Target, dihydroorotate dehydrogenase from Hyphomicrobiales (residues unprefixed): MTLIFKIVPRTMWQEAVDAGVFKGAPIDLTDGFIHFSTAQQVRETAAKHFSGQTDLLLAAFDAETLGEALIWEPSRGGALFPHLYDDLRPGDAIWVRELPLSDKGTHVFPELDG

Starting antibody Fv (heavy chain H:, light chain L:, each numbered sequentially): VH: QVQLQESGPGLVAPSQSLSITCTVSGFSSRSINVNWVRQPPGKGLEWLGMIIRKDRKEYNSALKSRLSISKDNSKSQVFLKMNSLHTDDTARYYCARFTSSDRPYWGQGTTLTVSS VL: DIVLTQSPASLSASVGETVTITCRASGNVGEYLAWYQQKQGKSPQLLVYYTDELDDGVPSRFSGSGSGTQYSLKINSLQPDDFGSYYCQHSYELPLTFGGGTKLEIK

Co-folded model of the target and the binder:
Amino acid sequence: MTLIFKIVPRTMWQEAVDAGVFKGAPIDLTDGFIHFSTAQQVRETAAKHFSGQTDLLLAAFDAETLGEALIWEPSRGGALFPHLYDDLRPGDAIWVRELPLSDKGTHVFPELDG
Amino acid sequence: QVQLQESGPGLVAPSQSLSITCTVSGFSSRSINVNWVRQPPGKGLEWLGMIIRKDRKEYNSALKSRLSISKDNSKSQVFLKMNSLHTDDTARYYCARFTSSDRPYWGQGTTLTVSS
Amino acid sequence: DIVLTQSPASLSASVGETVTITCRASGNVGEYLAWYQQKQGKSPQLLVYYTDELDDGVPSRFSGSGSGTQYSLKINSLQPDDFGSYYCQHSYELPLTFGGGTKLEIK
């Protein structure tokens, strides 16, 4: 099991749960794929793109079950990032946990073990 | 390497329809991402719409009633169709790939003149 | 829709000067902002993407910066080849939009 992670506002995730499908955050729609991060990448993702935001969730998925639509592509800095060229079923999440903002202004991550 | 190249009719009469073809390479059929942008002479750039995975399409709301985007995976081509042309639709038309995680890629553009 | 407002709309400067062009977004674009240069009669050419990433082959005298709703393109030591029009563009959400452009002319 290789876990990959999506940071998402609670309201956006709840809408996806109610619909049975997550089609993407605004940036995912403009890029044409759903962005994920690895355990090694996700803290930087939070710091760069979610700084100061509250009421976030961290959703974990098994990269091995997402199939051929999950493509690992070079991104900023040359590292490979998992990009899903499909819709995502919220029910396929391994877990969904809180991603709270600390008093220091950084997000507090749960255990990320895959 | 992603590459895009437009081809189109050059000159079309008012009230007729436009079809412009974007030939793409460097995409798999699962990772399609093609945007259309136009620029009238002496004016700025206007996003027209896009086609992405699973044949999902989004259009500029001001033009949506006249636009259609489609693809042919077997030829690696994406098509922009626009109906009921006006002279105001005279512009250079581009296809492009825009992603936040990599540099954007543009075709060279093709000029459409709408004139009697 | 996110509206991008460029300032100034036109600018005259001499070779060797430093100029700054700004792009203000009507909403947060999350640093998903690109800058293009366009010469008369030519296609737009990428200069900067993701706020501050120079495209390959772009001289280091070009630099981008900004966050949230405020972004800038700076050109140090202006060269004759730098005149033309400059556009910002965001890719944060649909619809994608462009700034109205800044025309840079040499005195």
């Amino acid at each position: 099991m290789t876990l990959i992670f999506k940071i998402v506002p609670r309201t956006m995730w709840q809408e996806a749960v109610d619909a049975g499908v997550f089609k993407g955050a605004p940036i995912d729609l403009t890029d044409g794929f759903i962005h994920f991060s690895t355990a090694q990448q996700v803290r930087e993702t939070a710091a760069k793109h979610f700084s100061g935001q509250t009421d976030l969730l961290l959703a974990a998925f098994d990269a091995e079950t997402l199939g051929e639509a999950l493509i690992w592509e070079p991104s900023r800095g040359g590292a490979l990032f998992p990009h899903l060229y499909d819709d995502l079923r919220p029910g396929d999440a391994i877990w969904v946990r809180e991603l709270p903002l600390s008093d220091k202004g950084t997000h507090v991550f749960p255990e990320l073990d895959g | 390497q992603v590459q895009l190249q437009e081809s189109g009719p050059g000159l079309v009469a008012p009230s007729q329809s436009l079809s412009i073809t974007c030939t793409v390479s460097g995409f798999s059929s699962r990772s399609i991402n093609v945007n259309w942008v136009r620029q009238p002479p002496g004016k700025g750039l206007e996003w027209l719409g896009m086609i992405i995975r699973k044949d999902r399409k989004e259009y500029n709301s001001a033009l949506k009633s006249r636009l259609s985007i489609s693809k042919d995976n077997s030829k690696s081509q994406v098509f922009l169709k626009m109906n009921s042309l006006h002279t105001d639709d005279t512009a250079r038309y581009y296809c492009a790939r825009f992603t936040s995680s990599d540099r954007p890629y543009w075709g060279q553009g093709t000029t459409l003149t709408v004139s009697s | 829709d996110i509206v991008l407002t460029q300032s100034p709309a036109s600018l005259s400067a001499s070779v060797g000067e430093t100029v700054t062009i700004t792009c203000r977004a009507s909403g947060n674009v999350g640093e998903y902002l690109a800058w293009y240069q366009q010469k008369q009669g030519k296609s737009p050419q990428l200069l900067v993407y993701y706020t501050d990433e120079l495209d390959d082959g772009v001289p280091s005298r070009f630099s981008g910066s900004g966050s949230g709703t405020q972004y800038s393109l700076k050109i140090n030591s202006l060269q004759p080849d730098d005149f033309g029009s400059y556009y910002c563009q965001h890719s944060y959400e649909l619809p994608l939009t462009f700034g109205g452009g800044t025309k840079l002319e040499i005195k």

Structures and outcomes alike are computed, not measured, with each mutation's effect inferred from how a model rates the predicted interface.

## Candidate 1

Problem: What does H:p.Ser100Arg do in CDR-H3?

Solution: It ranks far worse than the start. H:Ser100 lies against target Ile27 and hydrogen-bonds to Asp31, while its backbone bonds to Asp31 and Arg76. With arginine, the complex cannot be modelled reliably, perhaps because this spot only has room for a small residue.

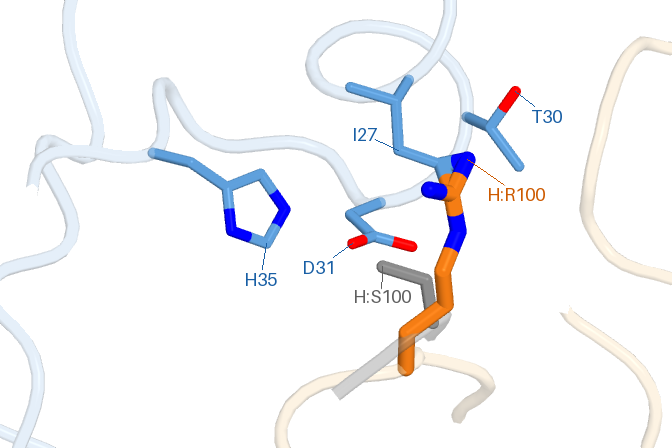
H:p.Ser100Arg, with the old side chain gray, the new one orange, and target Ile27, Thr30, Asp31 and His35 blue. The close-ups each come from a single predicted structure, whose polar contacts are dashed; a bond that most other predictions lack is treated as absent in the text.

## Candidate 2

Problem: How does H:p.Arg53His fare in CDR-H2?

Solution: Predicted binding is about the same, so arginine stays. Histidine gives up the salt bridge to Asp87 and hydrogen bonds to the Lys23 and Asp86 backbones. It still rests against Tyr85 and Asp86, which may matter more.

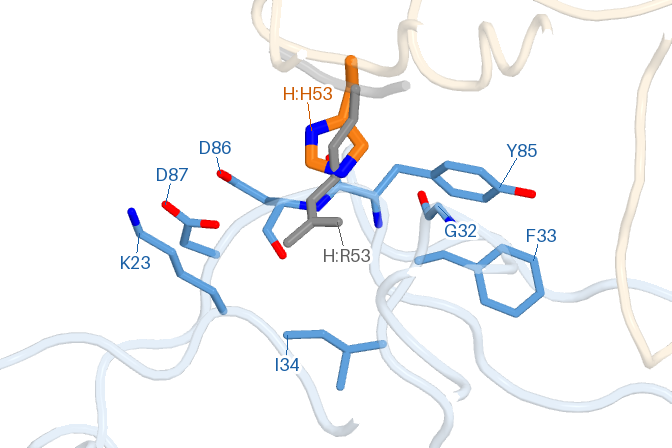
H:p.Arg53His beside target Lys23, Tyr85, Asp86 and Asp87.

## Candidate 3

Problem: And the same exchange in CDR-H1, H:p.Arg30His?

Solution: It ranks about level and is not kept. Histidine preserves the contact with Ala69 and adds Glu68. Several contacts shift elsewhere, with no evident net benefit.

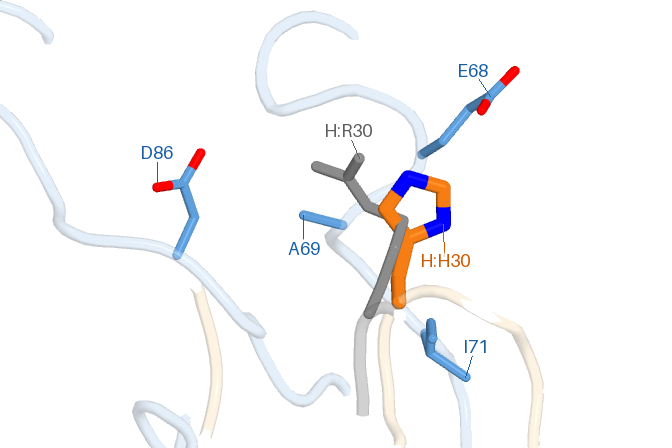
H:p.Arg30His near target Glu68, Ala69 and Ile71.

## Candidate 4

Problem: What follows from placing tyrosines in CDR-H1 and CDR-H3, H:p.Asn33Tyr + H:p.Ser100Tyr?

Solution: The pair is expected to hurt greatly and is dropped. Both original residues hydrogen-bond to Asp31, whereas the mutant has no trustworthy placement on the target. Crowding at H:100 would fit the arginine result, but either tyrosine could be responsible.

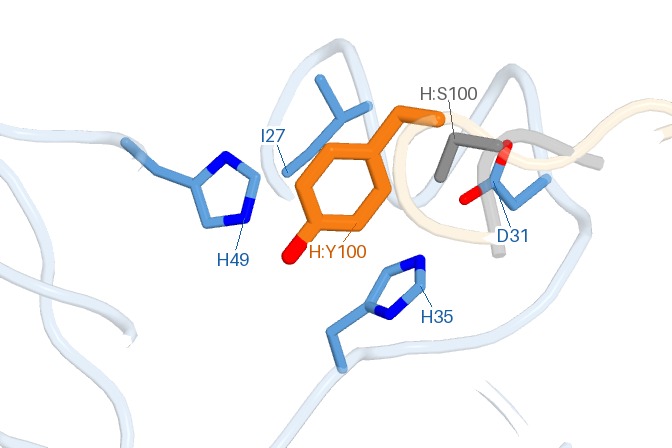
H:p.Ser100Tyr with target Ile27, Asp31, His35 and His49.

## Candidate 5

Problem: What comes of trading a hydroxyl for a methyl in CDR-H3, with H:p.Thr99Val?

Solution: It is predicted to improve binding and becomes the best design so far. Threonine only grazes Asp31 and Phe33, while valine settles against both, and H:Ser101 gains contact with Ser75. A nonpolar side chain of similar size probably suits the phenylalanine ring better.

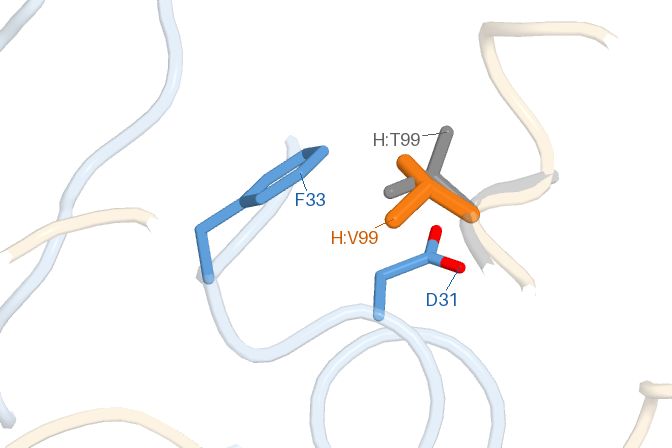
H:p.Thr99Val beside target Asp31 and Phe33.

## Candidate 6

Problem: How does the design respond to L:p.Tyr32Phe + L:p.Tyr50Ser, in CDR-L1 and CDR-L2?

Solution: Its rank hardly moves, and both tyrosines stay. Phenylalanine still meets Ile27 and His49, but serine leaves His49 and Arg76 and merely brushes Lys48. Both positions lose their hydrogen bonds to His49, so these may be dispensable, or offset by a new salt bridge from H:Lys54 to Asp87.

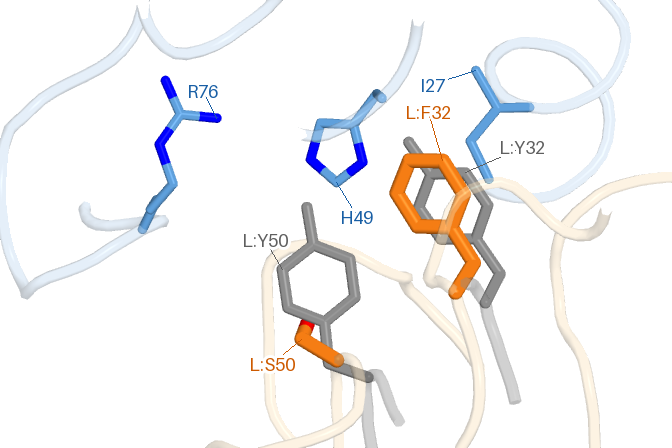
L:p.Tyr32Phe + L:p.Tyr50Ser with target Ile27, His49 and Arg76.

## Candidate 7

Problem: What happens when H:p.Ile52Arg adds a charge to CDR-H2?

Solution: The design is predicted to bind worse, so isoleucine remains. Either residue touches Gly32, but contacts disappear elsewhere: H:Arg30 with Tyr85, H:Met50 with Thr30, and H:Ser101 with Ser75. Arginine finds no salt bridge, and its length may disturb the surrounding fit.

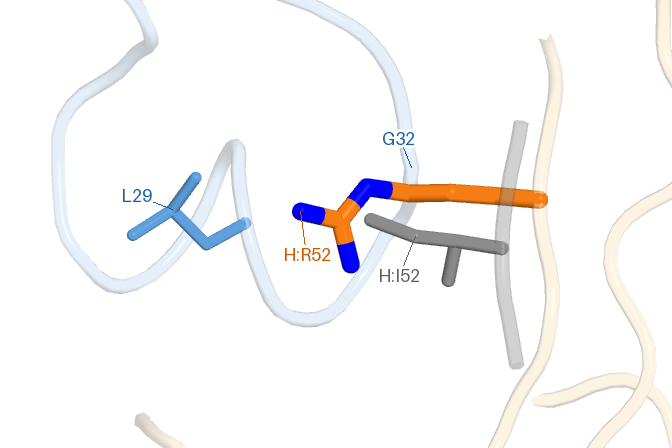
H:p.Ile52Arg near target Leu29 and Gly32.

## Candidate 8

Problem: What happens when L:p.Glu31Ile removes a charge from CDR-L1?

Solution: This ranks better and is carried forward. Glutamate scarcely reaches Lys48, whereas isoleucine leans on His49 in the same target helix. The backbones of H:Ser100, H:Ser101 and H:Asp102 also gain hydrogen bonds to Arg76, though some heavy-chain contacts with Ile27 and Thr30 go. Nonpolar contact seems more useful here than a poorly engaged charge.

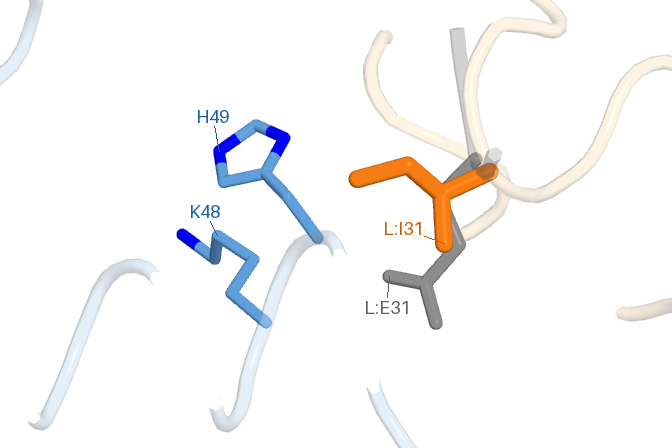
L:p.Glu31Ile beside target Lys48 and His49.

## Candidate 9

Problem: Where does H:p.Arg30Glu + H:p.Arg53Ser, in CDR-H1 and CDR-H2, leave the design?

Solution: The pair is predicted to impair binding and is set aside. H:Glu30 loses arginine's contacts with Ala69 and Tyr85 and sits near Glu68, which may repel it. H:Ser53 keeps Tyr85 but loses Lys23, Asp86 and the Asp87 salt bridge. This candidate cannot separate the two effects.

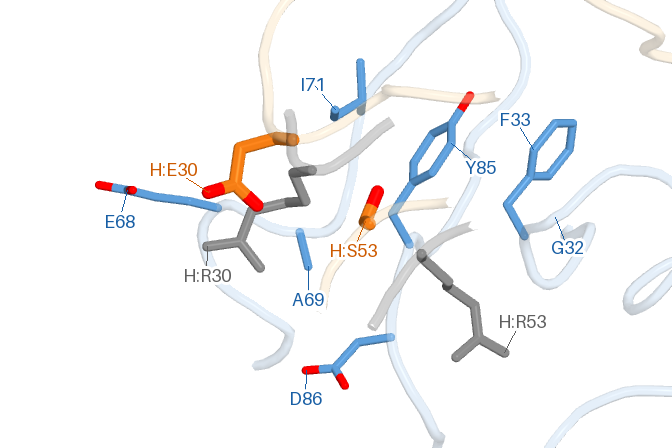
H:p.Arg30Glu + H:p.Arg53Ser with target Glu68, Ala69, Tyr85 and Asp86.

## Candidate 10

Problem: How does H:p.Arg53His fare now that H:Val99 and L:Ile31 are present?

Solution: Again it ranks about the same and is not adopted. Histidine holds Tyr85 and Asp86, loses the Asp87 salt bridge, and hydrogen-bonds to the backbone of Gly32 instead of Lys23. A full positive charge appears optional here.

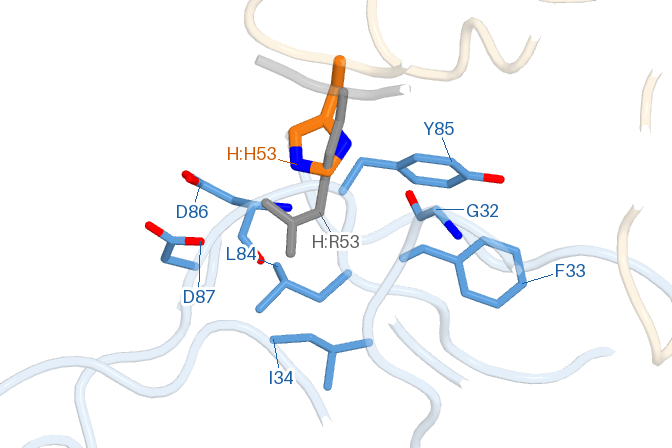
H:p.Arg53His near target Gly32, Tyr85, Asp86 and Asp87.

## Candidate 11

Problem: What is the effect of H:p.Ser101Thr + L:p.Leu96Phe, in CDR-H3 and CDR-L3?

Solution: Predicted binding is far worse, and neither is kept. Threonine gains hydrogen bonds to His35 and Ser75, but the backbone bonds from H:100, H:101 and H:102 to Arg76 all vanish. Phenylalanine touches Thr30, as leucine does. Losing that hold on Arg76 is a plausible cause, though neither mutation is tested alone.

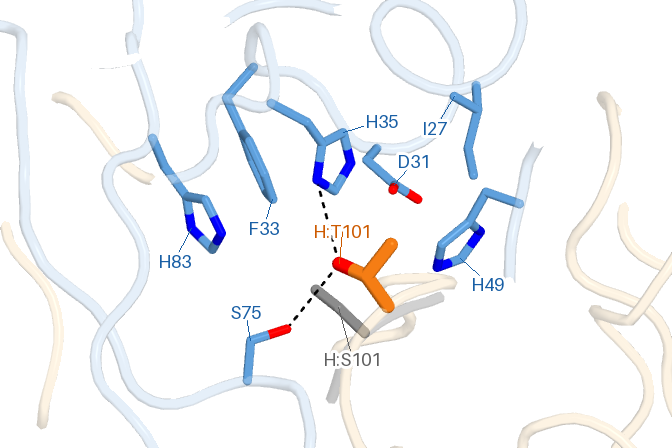
H:p.Ser101Thr with target residues including His35 and Ser75.

## Candidate 12

Problem: What does exchanging basic residues in CDR-H2, H:p.Lys54Arg, bring?

Solution: It is expected to make little difference, so lysine stays. Arginine keeps the salt bridge to Asp86 and adds one to Asp87. The contacts do not explain why this brings no gain.

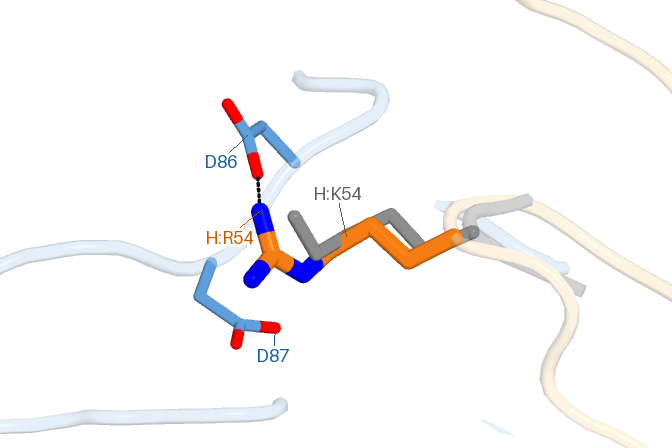
H:p.Lys54Arg beside target Asp86 and Asp87.

## Candidate 13

Problem: How does H:p.Arg56Tyr + H:p.Asp102Ser, in CDR-H2 and CDR-H3, compare?

Solution: It is expected to help and becomes the best design so far. H:Arg56 forms a salt bridge with Asp87 but lies against the positive Lys23. Tyrosine contacts both and hydrogen-bonds to Asp87, plausibly relieving repulsion. H:Ser102 keeps the backbone bond to Arg76, while H:Ser100 loses its own and H:Ile52 reaches Leu29. The credit belongs to the pair.

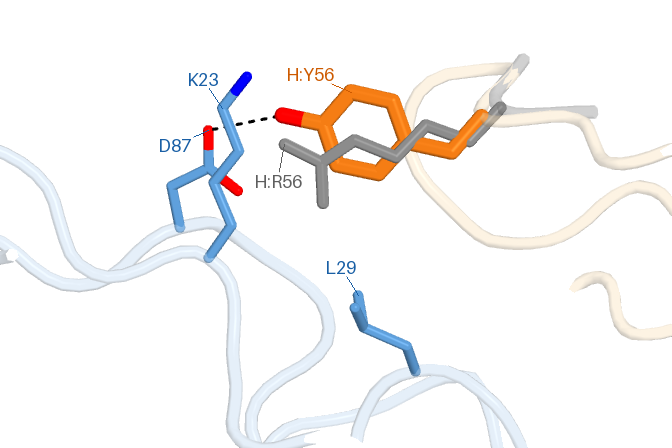
H:p.Arg56Tyr with target Lys23, Leu29 and Asp87.

## Candidate 14

Problem: What does H:p.Arg53Ser do by itself in CDR-H2?

Solution: It ranks far worse, and arginine is retained. Serine only skims Tyr85 and loses Lys23, Asp86 and Asp87, while H:Lys54 switches its salt bridge from Asp86 to Asp87. Since histidine is tolerated in earlier designs, the likely need is enough bulk to cover Tyr85 and Asp86.

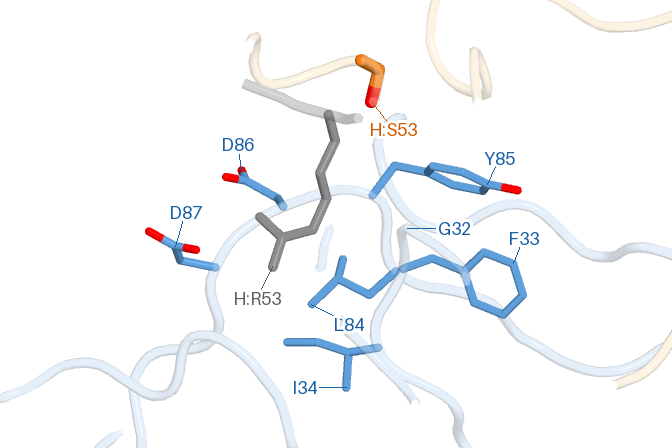
H:p.Arg53Ser near target Tyr85, Asp86 and Asp87.

## Candidate 15

Problem: What about replacing a ring in CDR-H3, with H:p.Phe98Leu?

Solution: Predicted binding is essentially unchanged, and phenylalanine stays. Both side chains make only glancing contact with Thr30 and Asp31, so this position probably contributes little directly.

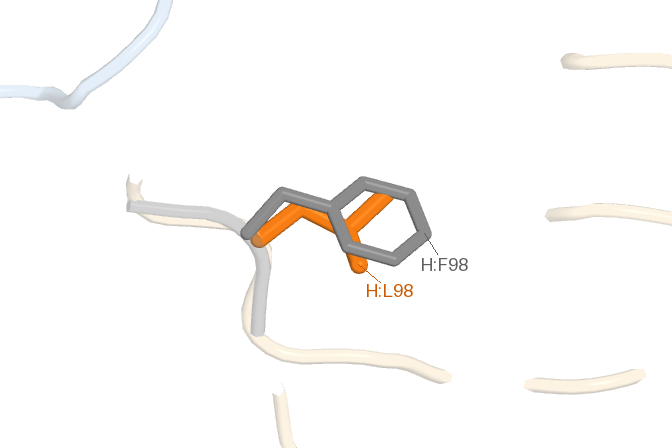
H:p.Phe98Leu, with no target residue near enough to draw.

## The resulting design

The best design overall is candidate 13, which carries H:p.Arg56Tyr + H:p.Thr99Val + H:p.Asp102Ser + L:p.Glu31Ile. It ranks far better than the start, and its interface is predicted with confidence.

Its sequence: VH: QVQLQESGPGLVAPSQSLSITCTVSGFSSRSINVNWVRQPPGKGLEWLGMIIRKDYKEYNSALKSRLSISKDNSKSQVFLKMNSLHTDDTARYYCARFVSSSRPYWGQGTTLTVSS VL: DIVLTQSPASLSASVGETVTITCRASGNVGIYLAWYQQKQGKSPQLLVYYTDELDDGVPSRFSGSGSGTQYSLKINSLQPDDFGSYYCQHSYELPLTFGGGTKLEIK

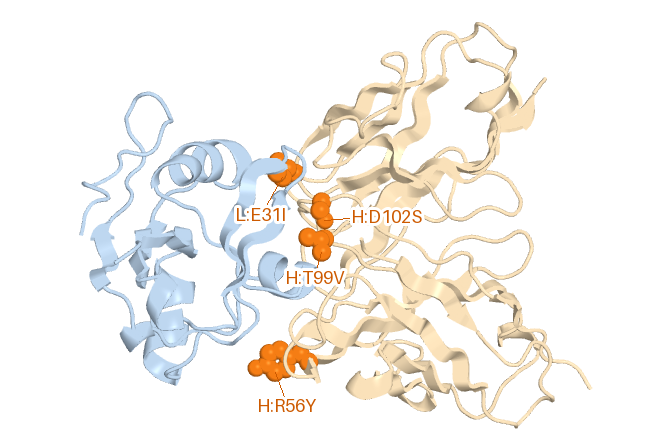
The final complex, with the target pale blue, the binder pale orange and the mutated side chains as orange spheres.

## What this target wants

The predictions favor nonpolar side chains at H:99, against Asp31 and Phe33, and at L:31, against Lys48 and His49. They also favor small residues at H:100 and H:101, where CDR-H3 hydrogen-bonds to Asp31 and, through its backbone, to Arg76.

Along the target loop from Tyr85 to Asp87, they favor a sizeable residue at H:53, arginine or histidine, and accept lysine or arginine at H:54. Tyrosine at H:56, beside Lys23 and Asp87, is favored together with serine at H:102.

The predictions argue against bulk at H:100, arginine at H:52 and serine at H:53. Tyrosine at H:33, glutamate at H:30, threonine at H:101 and phenylalanine at L:96 are also suspect, although each appears only within an unfavorable pair.